# Editing a minibinder against a MIF4G domain protein

The target is MIF4G domain-containing protein isoform X2, from Euteleostomi: MSIESSRLMQRPSSCSRPRSKAESKQAGQSVFRRGLLNRLQQEYQAREQLRARSLQSWVCYVTFICNIFDYLRVNNMPMMALVNPVYDCLFQLAQPESLSREEEVDCLVLELHRVGEQLEKMNGQRMDELFVLIRDGFLLPLGLSSLGRLLLLEMIEFRAAGWKTTPAAHKYYYSEVSD

The starting design is a 72-residue minibinder: DEDRGEAAVEAFFQALVDASSRDSDPKDFGIDDELYEKFKKLLSSGGDPESIIEFRDEIRKELRKAAKAERQ

Computed backbone of the complex, before any changes:
């Protein structure tokens, strides 16, 4: 029953119809979304095993779920079902043992730049809790490189500035002049 | 925006205050002794914005310097 071809959407939508191609396309998109969410949930439930097997695969999974959160919108809003899974992935990246691994720190920073503002709007308390881990990663001796510590400090200031790089922050973090 | 710059400074200071309230030994912070003593002075002074900015800038400079050395 699904209508998959975009060429079939060229006809005017003003025609009276019992079941339109647009209605069939939306039904097919709903099935696709449910299938995608089911696959993401299965990988999510096995995420500790994935991380233990391959750090690269784990980082790719987090990047992918954050991209789905950022890109796929329902009524111009991210899918509510992804809010907690995305947070749980970010919390894992922010654990002390993860912060000593550059690939996970880079992923944490990149994905917070991508989805942090929207995540905070949808659950601000969890963002506060996440940033306790980020604060501790910045301050405590967790084996983090000096560049990693600078990235965490930048993230703290980026969030506090409303998820924007201000002219003042740009001066402090991106200027080459006084080093 | 100046207001957003002030919010970032306050967030940095609050992070330091929260970490220090954990009743932690200074060595657990990973901050060298000189910077830690400056931090303690900042706390006792009540944390005026200019002092917080100066301290943040000093940490930033030390981290950028260390990052360059680690890349060598």
């Amino acid at each position: 029953m699904s209508i998959e071809s975009s060429r079939l959407m060229q006809r005017p939508s003003s025609c009276s119809r019992p079941r339109s191609k647009a209605e069939s396309k939306q039904a097919g998109q709903s099935v696709f979304r449910r299938g995608l969410l089911n696959r993401l949930q299965q990988e999510y439930q096995a995420r500790e095993q994935l991380r233990a097997r391959s750090l690269q695969s784990w980082v790719c999974y987090v990047t992918f779920i954050c991209n789905i959160f950022d890109y796929l919108r329902v009524n111009n809003m991210p899918m509510m079902a992804l809010v907690n899974p995305v947070y749980d992935c970010l919390f894992q990246l922010a654990q002390p043992e993860s912060l000593s691994r550059e690939e996970e720190v880079d992923c944490l920073v990149l994905e917070l730049h991508r989805v942090g503002e929207q995540l905070e709007k949808m659950n601000g308390q969890r963002m506060d809790e996440l940033f306790v881990l980020i604060r501790d990663g910045f301050l405590l001796p967790l084996g983090l490189s000096s560049l990693g510590r600078l990235l965490l400090l930048e993230m703290i200031e980026f969030r506090a500035a409303g998820w924007k790089t201000t002219p003042a922050a740009h001066k402090y973090y991106y200027s080459e002049v006084s080093d | 925006d100046e207001d957003r710059g002030e919010a970032a400074v306050e967030a940095f200071f609050q992070a330091l205050v929260d970490a220090s309230s954990r009743d932690s030994d200074p060595k657990d912070f990973g901050i060298d002794d000189e910077l830690y003593e400056k931090f303690k002075k900042l706390l006792s002074s009540g944390g005026d914005p200019e002092s917080i900015i100066e301290f943040r800038d000093e940490i930033r400079k030390e981290l950028r310097k260390a990052a360059k050395a680690e890349r060598q």

All structures and effects on binding here are computed predictions, and none has been tested by experiment.

## 1. Is R22->I/F29->V/K68->R predicted to bind more strongly or more weakly than the starting design?

More weakly. The binder's R22 (helix 1) and K68 (helix 3) start without lasting contacts, while its loop residue F29 grazes target L139, L140, P141 and R149. The variant has no reliable modeled placement. Shrinking F29 may remove useful hydrophobic surface, but the three edits cannot be separated here.

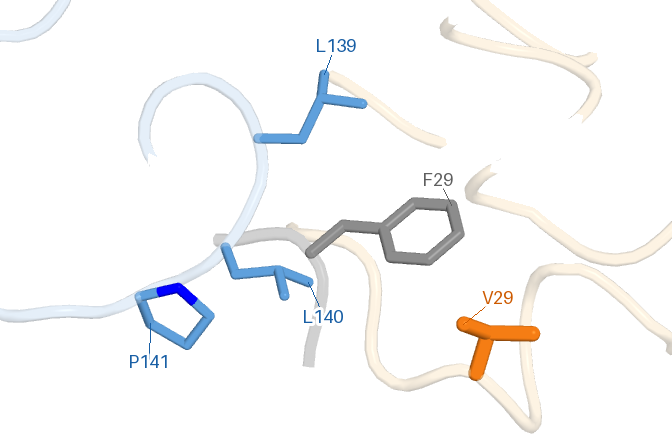
F29->V near target L139, L140 and P141, overlaid on the earlier design's pose, with the old side chain gray, the new one orange and target residues blue. Dashes in these pictures mark polar contacts in a single prediction; the text counts only contacts that most of the models share.

## 2. Is the A15->Y variant expected to be a stronger binder?

No, it is predicted to be weaker. The binder's A15, in helix 1, rests against target R135, and with tyrosine there the binding pose becomes uncertain. A spot that suits a methyl group may have no room for an aromatic ring.

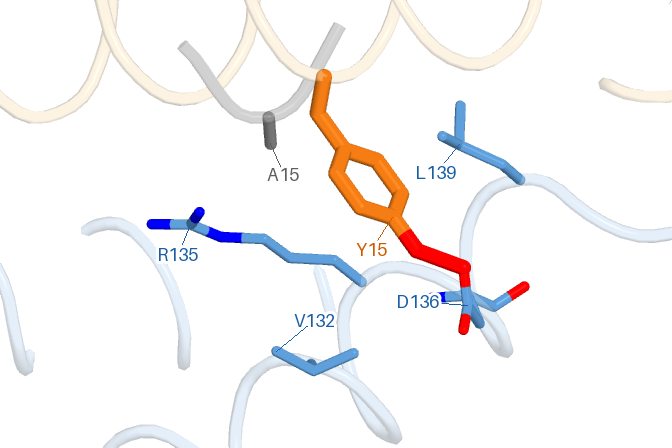
A15->Y with target V132, R135, D136 and L139.

## 3. Is R22->V tolerated without loss of predicted affinity?

No, predicted affinity drops. The binder's R22 has no steady partner on the target, yet valine leaves the design without a dependable pose. The contacts do not explain this, though valine is a poor helix former and cannot make side-chain hydrogen bonds.

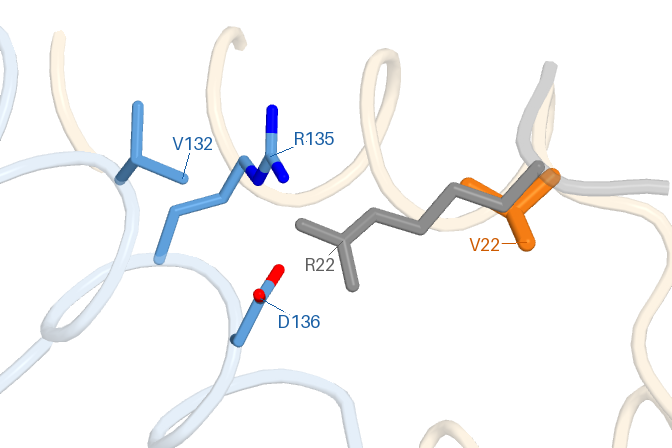
R22->V overlaid on the earlier design's pose, near target V132, R135 and D136.

## 4. Does A19->V enhance, reduce or preserve modeled affinity?

It enhances it. The binder's A19, in helix 1, only brushes target R135 and L139, whereas valine sits firmly against both. Its extra methyl groups probably fill a gap between the leucine and the arginine's hydrocarbon stem.

Elsewhere, binder R64 gains a salt bridge to target E154, and binder R56 stops packing against target E157. This variant becomes the working design.

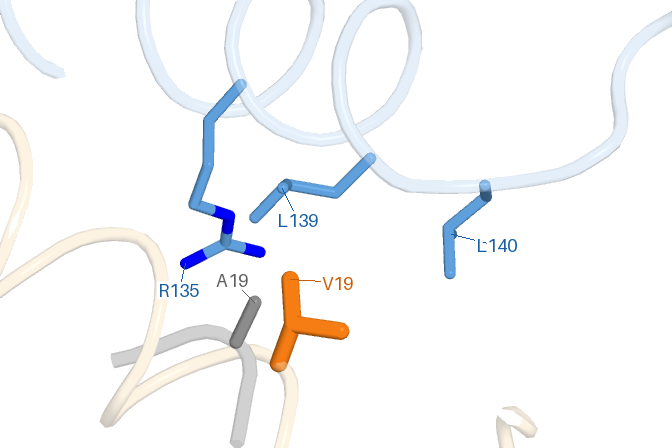
A19->V with target R135, L139 and L140.

## 5. Which way does predicted affinity move with R4->E?

Upward. Near the start of helix 1, the binder's R4 lies against target A161. Glutamate keeps that contact and also reaches target K164, where a negative charge is plausibly a better neighbor than a positive one. Although binder R64 loses its salt bridge to target E154, the edit joins the working design.

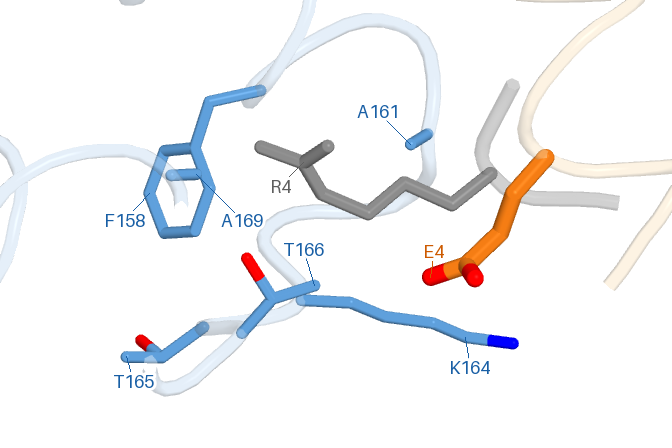
R4->E with target F158, A161, K164, T165, T166 and A169.

## 6. Is G30->E modeled as a stronger or weaker binder than the working design?

Much weaker. The binder's G30 sits in a loop with no persistent target contact, and the glutamate variant cannot be placed with confidence. Glycine allows backbone angles that other residues resist, so the loop may need it to keep its shape.

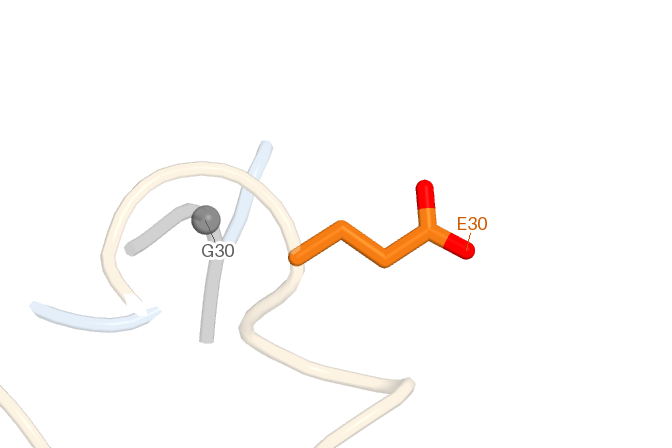
G30->E, with no target residue close enough to draw.

## 7. Does R56->I make a stronger binder in the predictions?

No, a far weaker one. The binder's R56, in helix 3, forms a salt bridge with target E157. Isoleucine is shorter and uncharged, and no convincing pose emerges with it. The charge pair probably helps anchor this helix.

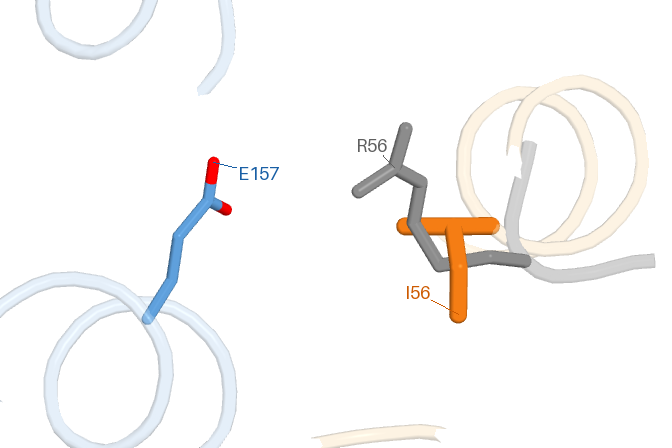
R56->I with target E157.

## 8. Can the design take D18->E without losing predicted affinity?

No, the predicted loss is large. The binder's D18, in helix 1, lies against target R135 and forms a salt bridge with it. Glutamate, one carbon longer, does the same, so the contacts leave the drop unexplained. Keeping a charge and its partner does not guarantee a harmless edit.

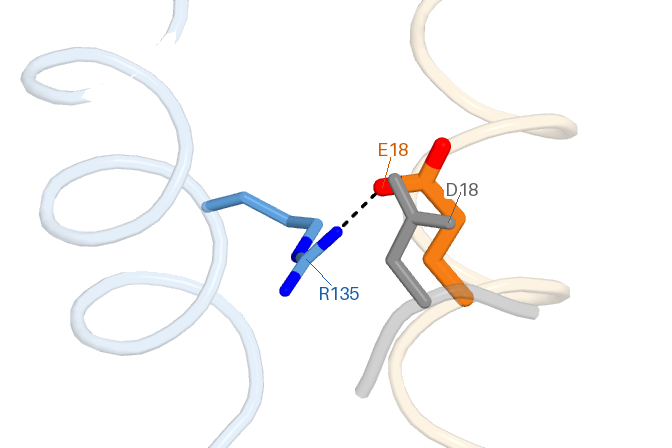
D18->E with target R135.

## 9. Is F12->L expected to be affinity-enhancing, affinity-reducing or neutral?

Affinity-reducing, and sharply so. From helix 1, the binder's F12 presses against target F138 and L153. With leucine, the model finds no trustworthy pose. Leucine is hydrophobic too, which suggests that this patch needs the size or flat face of the ring.

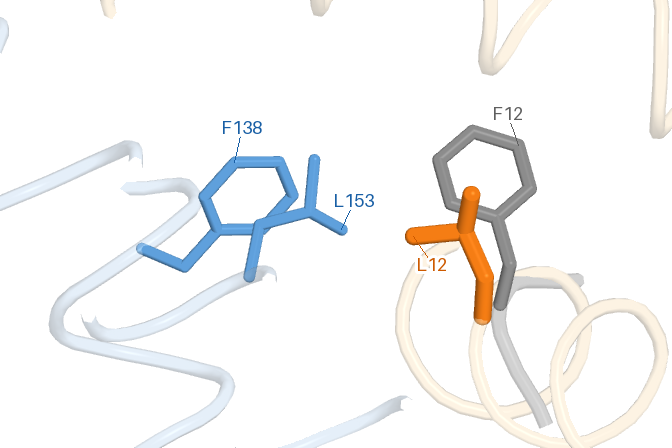
F12->L with target F138 and L153.

## 10. In which direction does R22->Y shift computed affinity?

It stays about where it was. In the current working design, binder R22 forms a salt bridge with target D136. Tyrosine instead hydrogen-bonds to target R135 and D136 and leans against D136 and L140, while binder R64 gains a hydrogen bond to the backbone of target Y172.

The trade looks even, perhaps because tyrosine, unlike valine, still offers a polar group. The working design keeps R22.

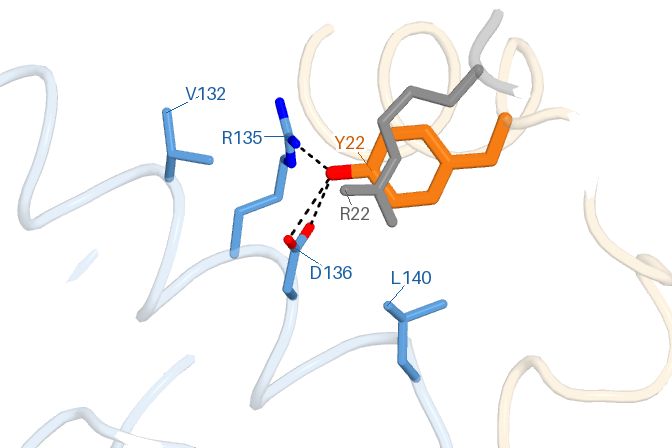
R22->Y with target V132, R135, D136 and L140.

## 11. Is S21->A/G47->P/I52->M predicted to be stronger or weaker than the working design?

Far weaker. The binder's S21 (helix 1), G47 (a loop) and I52 (helix 3) all lack regular target contacts, yet the variant has no well-defined pose. The edits may disturb the binder's own fold, for instance by forcing a rigid proline into a glycine's place, but none can be singled out.

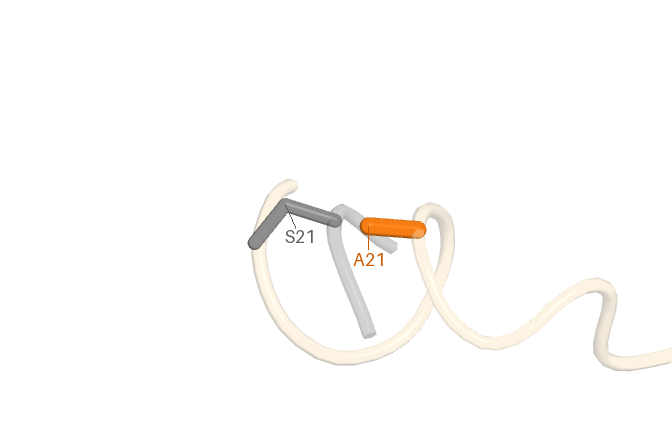
S21->A, with no target residue near enough to show.

## 12. Is the L16->F/R22->Q/A66->Q variant a stronger predicted binder?

Yes, stronger. In helix 1, binder L16 contacts target L139, and the larger phenylalanine extends that hydrophobic contact to F138. Binder position 22 swaps its salt bridge with target D136 for a hydrogen bond to R135. In helix 3, binder A66 just skims target S146, whereas glutamine is long and polar enough to hydrogen-bond to it.

Binder R64 also gains a hydrogen bond to the backbone of target Y172, and binder K68 a salt bridge to target D179. The credit belongs to the set, and all three edits enter the working design.

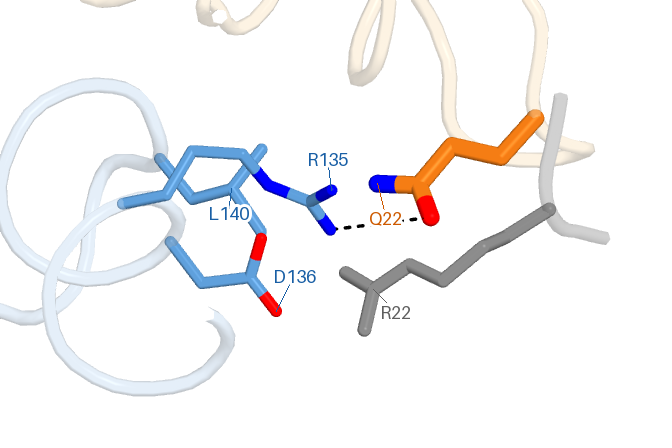
R22->Q with target R135, D136 and L140.

## 13. Does predicted affinity survive D18->A intact?

No, it falls. In this working design, binder D18 rests against target R135, and so does alanine, so the contacts show no clear cause. Losing a negative charge beside an arginine could matter, but glutamate also fares badly here, so charge cannot be the whole story.

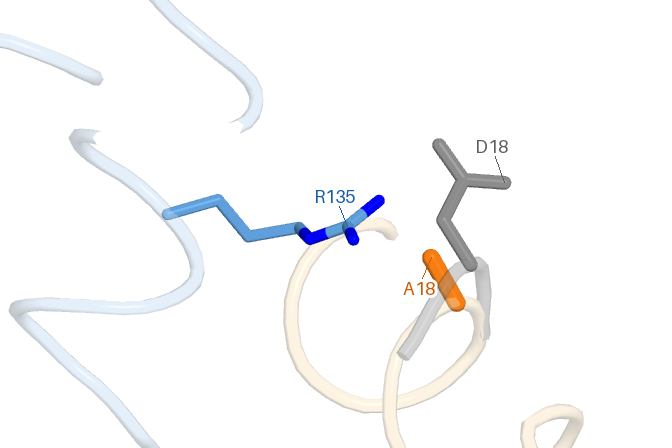
D18->A with target R135.

## 14. Does P26->V raise, lower or maintain modeled affinity?

It raises it. The binder's P26, in a loop, has no consistent target contact, and valine touches target L140 only lightly. Meanwhile binder F12 loses contact with target F138, binder D28 with target P141, and binder R64 with the backbone of target Y172.

These changes hardly account for a gain, though removing proline may let the loop settle more comfortably. The working design takes on V26.

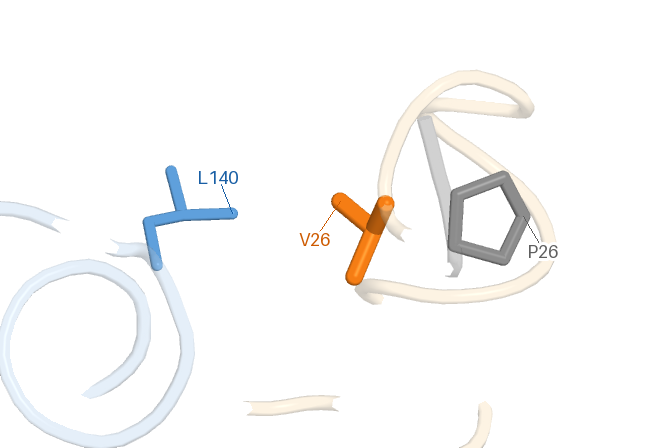
P26->V with target L140.

## 15. Where does predicted affinity go with E62->S?

Nowhere much. Neither glutamate nor serine at this position in the binder's helix 3 holds on to the target. Binder A7 gains contact with target A160, and binder R64 trades a salt bridge with target E176 for a hydrogen bond to the backbone of Y172. These shifts appear to balance, and E62 stays.

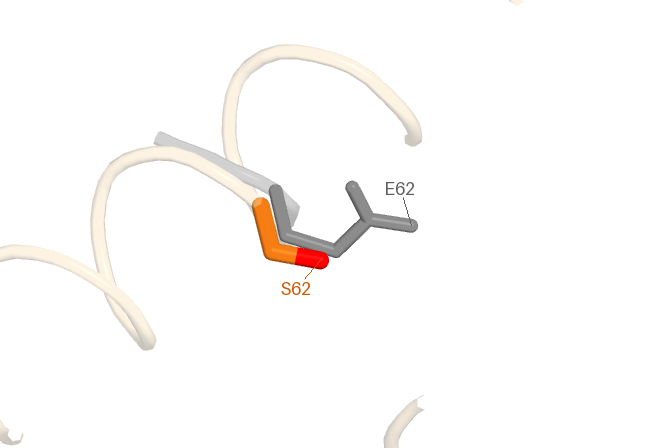
E62->S, with no target residue within drawing range.

## 16. Should we expect R60->E to bind more strongly or more weakly than the working design?

Much more weakly, by prediction. The binder's R60, in helix 3, lies along target L150, L153 and Y172 and forms a salt bridge with E157. The glutamate variant has no credible pose. It likely both shortens the packing surface and turns attraction to target E157 into repulsion.

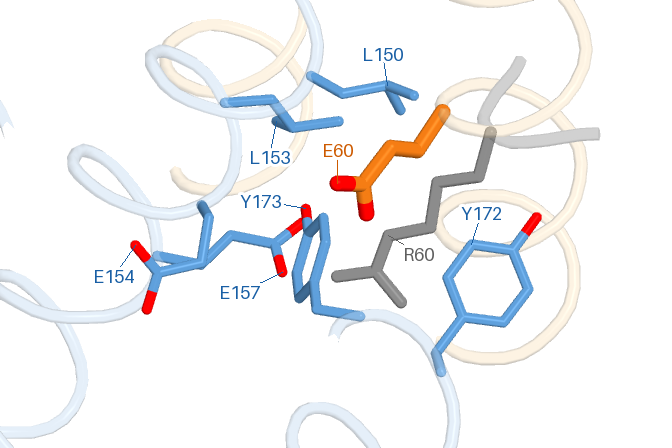
R60->E overlaid on the earlier design's pose, with target L150, L153, E154, E157, Y172 and Y173.

## 17. Does G30->E strengthen predicted binding in the current working design?

No, it again weakens it greatly. Binder G30 now makes a backbone hydrogen bond to target R149, and glutamate once more leaves the pose unresolved. Since the edit is costly with or without that bond, loop geometry is the likelier explanation.

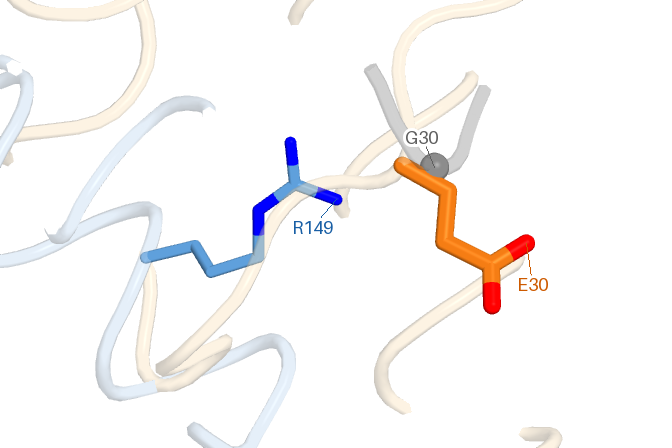
G30->E overlaid on the earlier design's pose, with target R149.

## 18. Is D28->S tolerated with no loss of computed affinity?

Yes, computed affinity is about unchanged. At this loop position in the binder, neither aspartate nor serine makes a sustained target contact, so swapping one small polar residue for another plausibly matters little. The working design keeps D28.

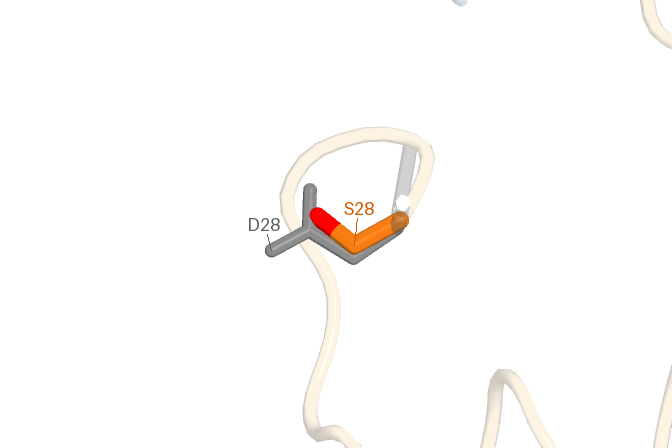
D28->S, with no target residue close enough to appear.

## What this target wants from a binder

The best design carries R4->E/L16->F/A19->V/R22->Q/P26->V/A66->Q. It is predicted to bind far better than the starting design, with a confidently modeled interface.

Its sequence is: DEDEGEAAVEAFFQAFVDVSSQDSDVKDFGIDDELYEKFKKLLSSGGDPESIIEFRDEIRKELRKQAKAERQ

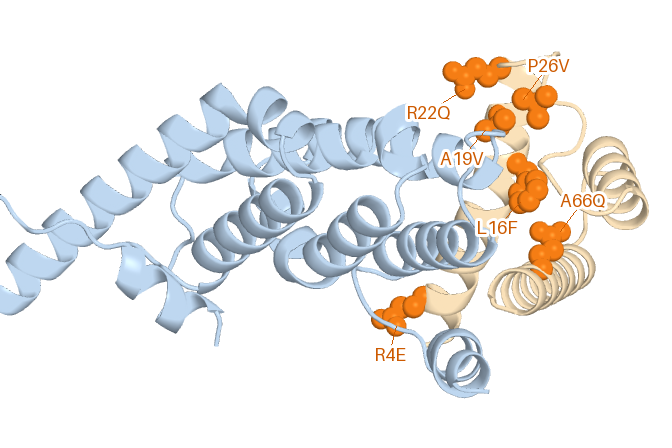
The whole final complex, with the target pale blue, the binder pale orange and side chains that differ from the start shown as orange spheres.

Along the binder's helix 1, the predictions favor hydrophobic side chains of the right size. That means aromatic F12 against target L153, valine at 19 against R135 and L139, and small alanine at 15 beside R135. Binder F16 covers target F138 and L139, though its benefit is never tested alone.

Polar partners flank this patch. Binder E4 forms a salt bridge with target K164, and binder D18 with target R135, where aspartate does better than glutamate or alanine. Position 22 appears to suit hydrogen-bonding residues such as arginine, tyrosine or glutamine.

On helix 3, the predictions favor arginines at 56 and 60 facing target E157, with R60 also covering L150, L153 and Y172. Further along, and not tested individually, binder L63 and A67 supply nonpolar contact around target S146 to L150, binder R64 pairs with target E176, and binder Q66 and E70 hydrogen-bond to target S146.

In the loop, binder F29 and G30 hold target R149 through backbone hydrogen bonds, and the models favor glycine at 30 and valine over proline at 26. Serine is tolerated at binder positions 28 and 62. The predictions argue against a bulky ring at 15, a smaller side chain at 12, valine at 22, glutamate at 30, and giving up the positive charge at 56 or 60.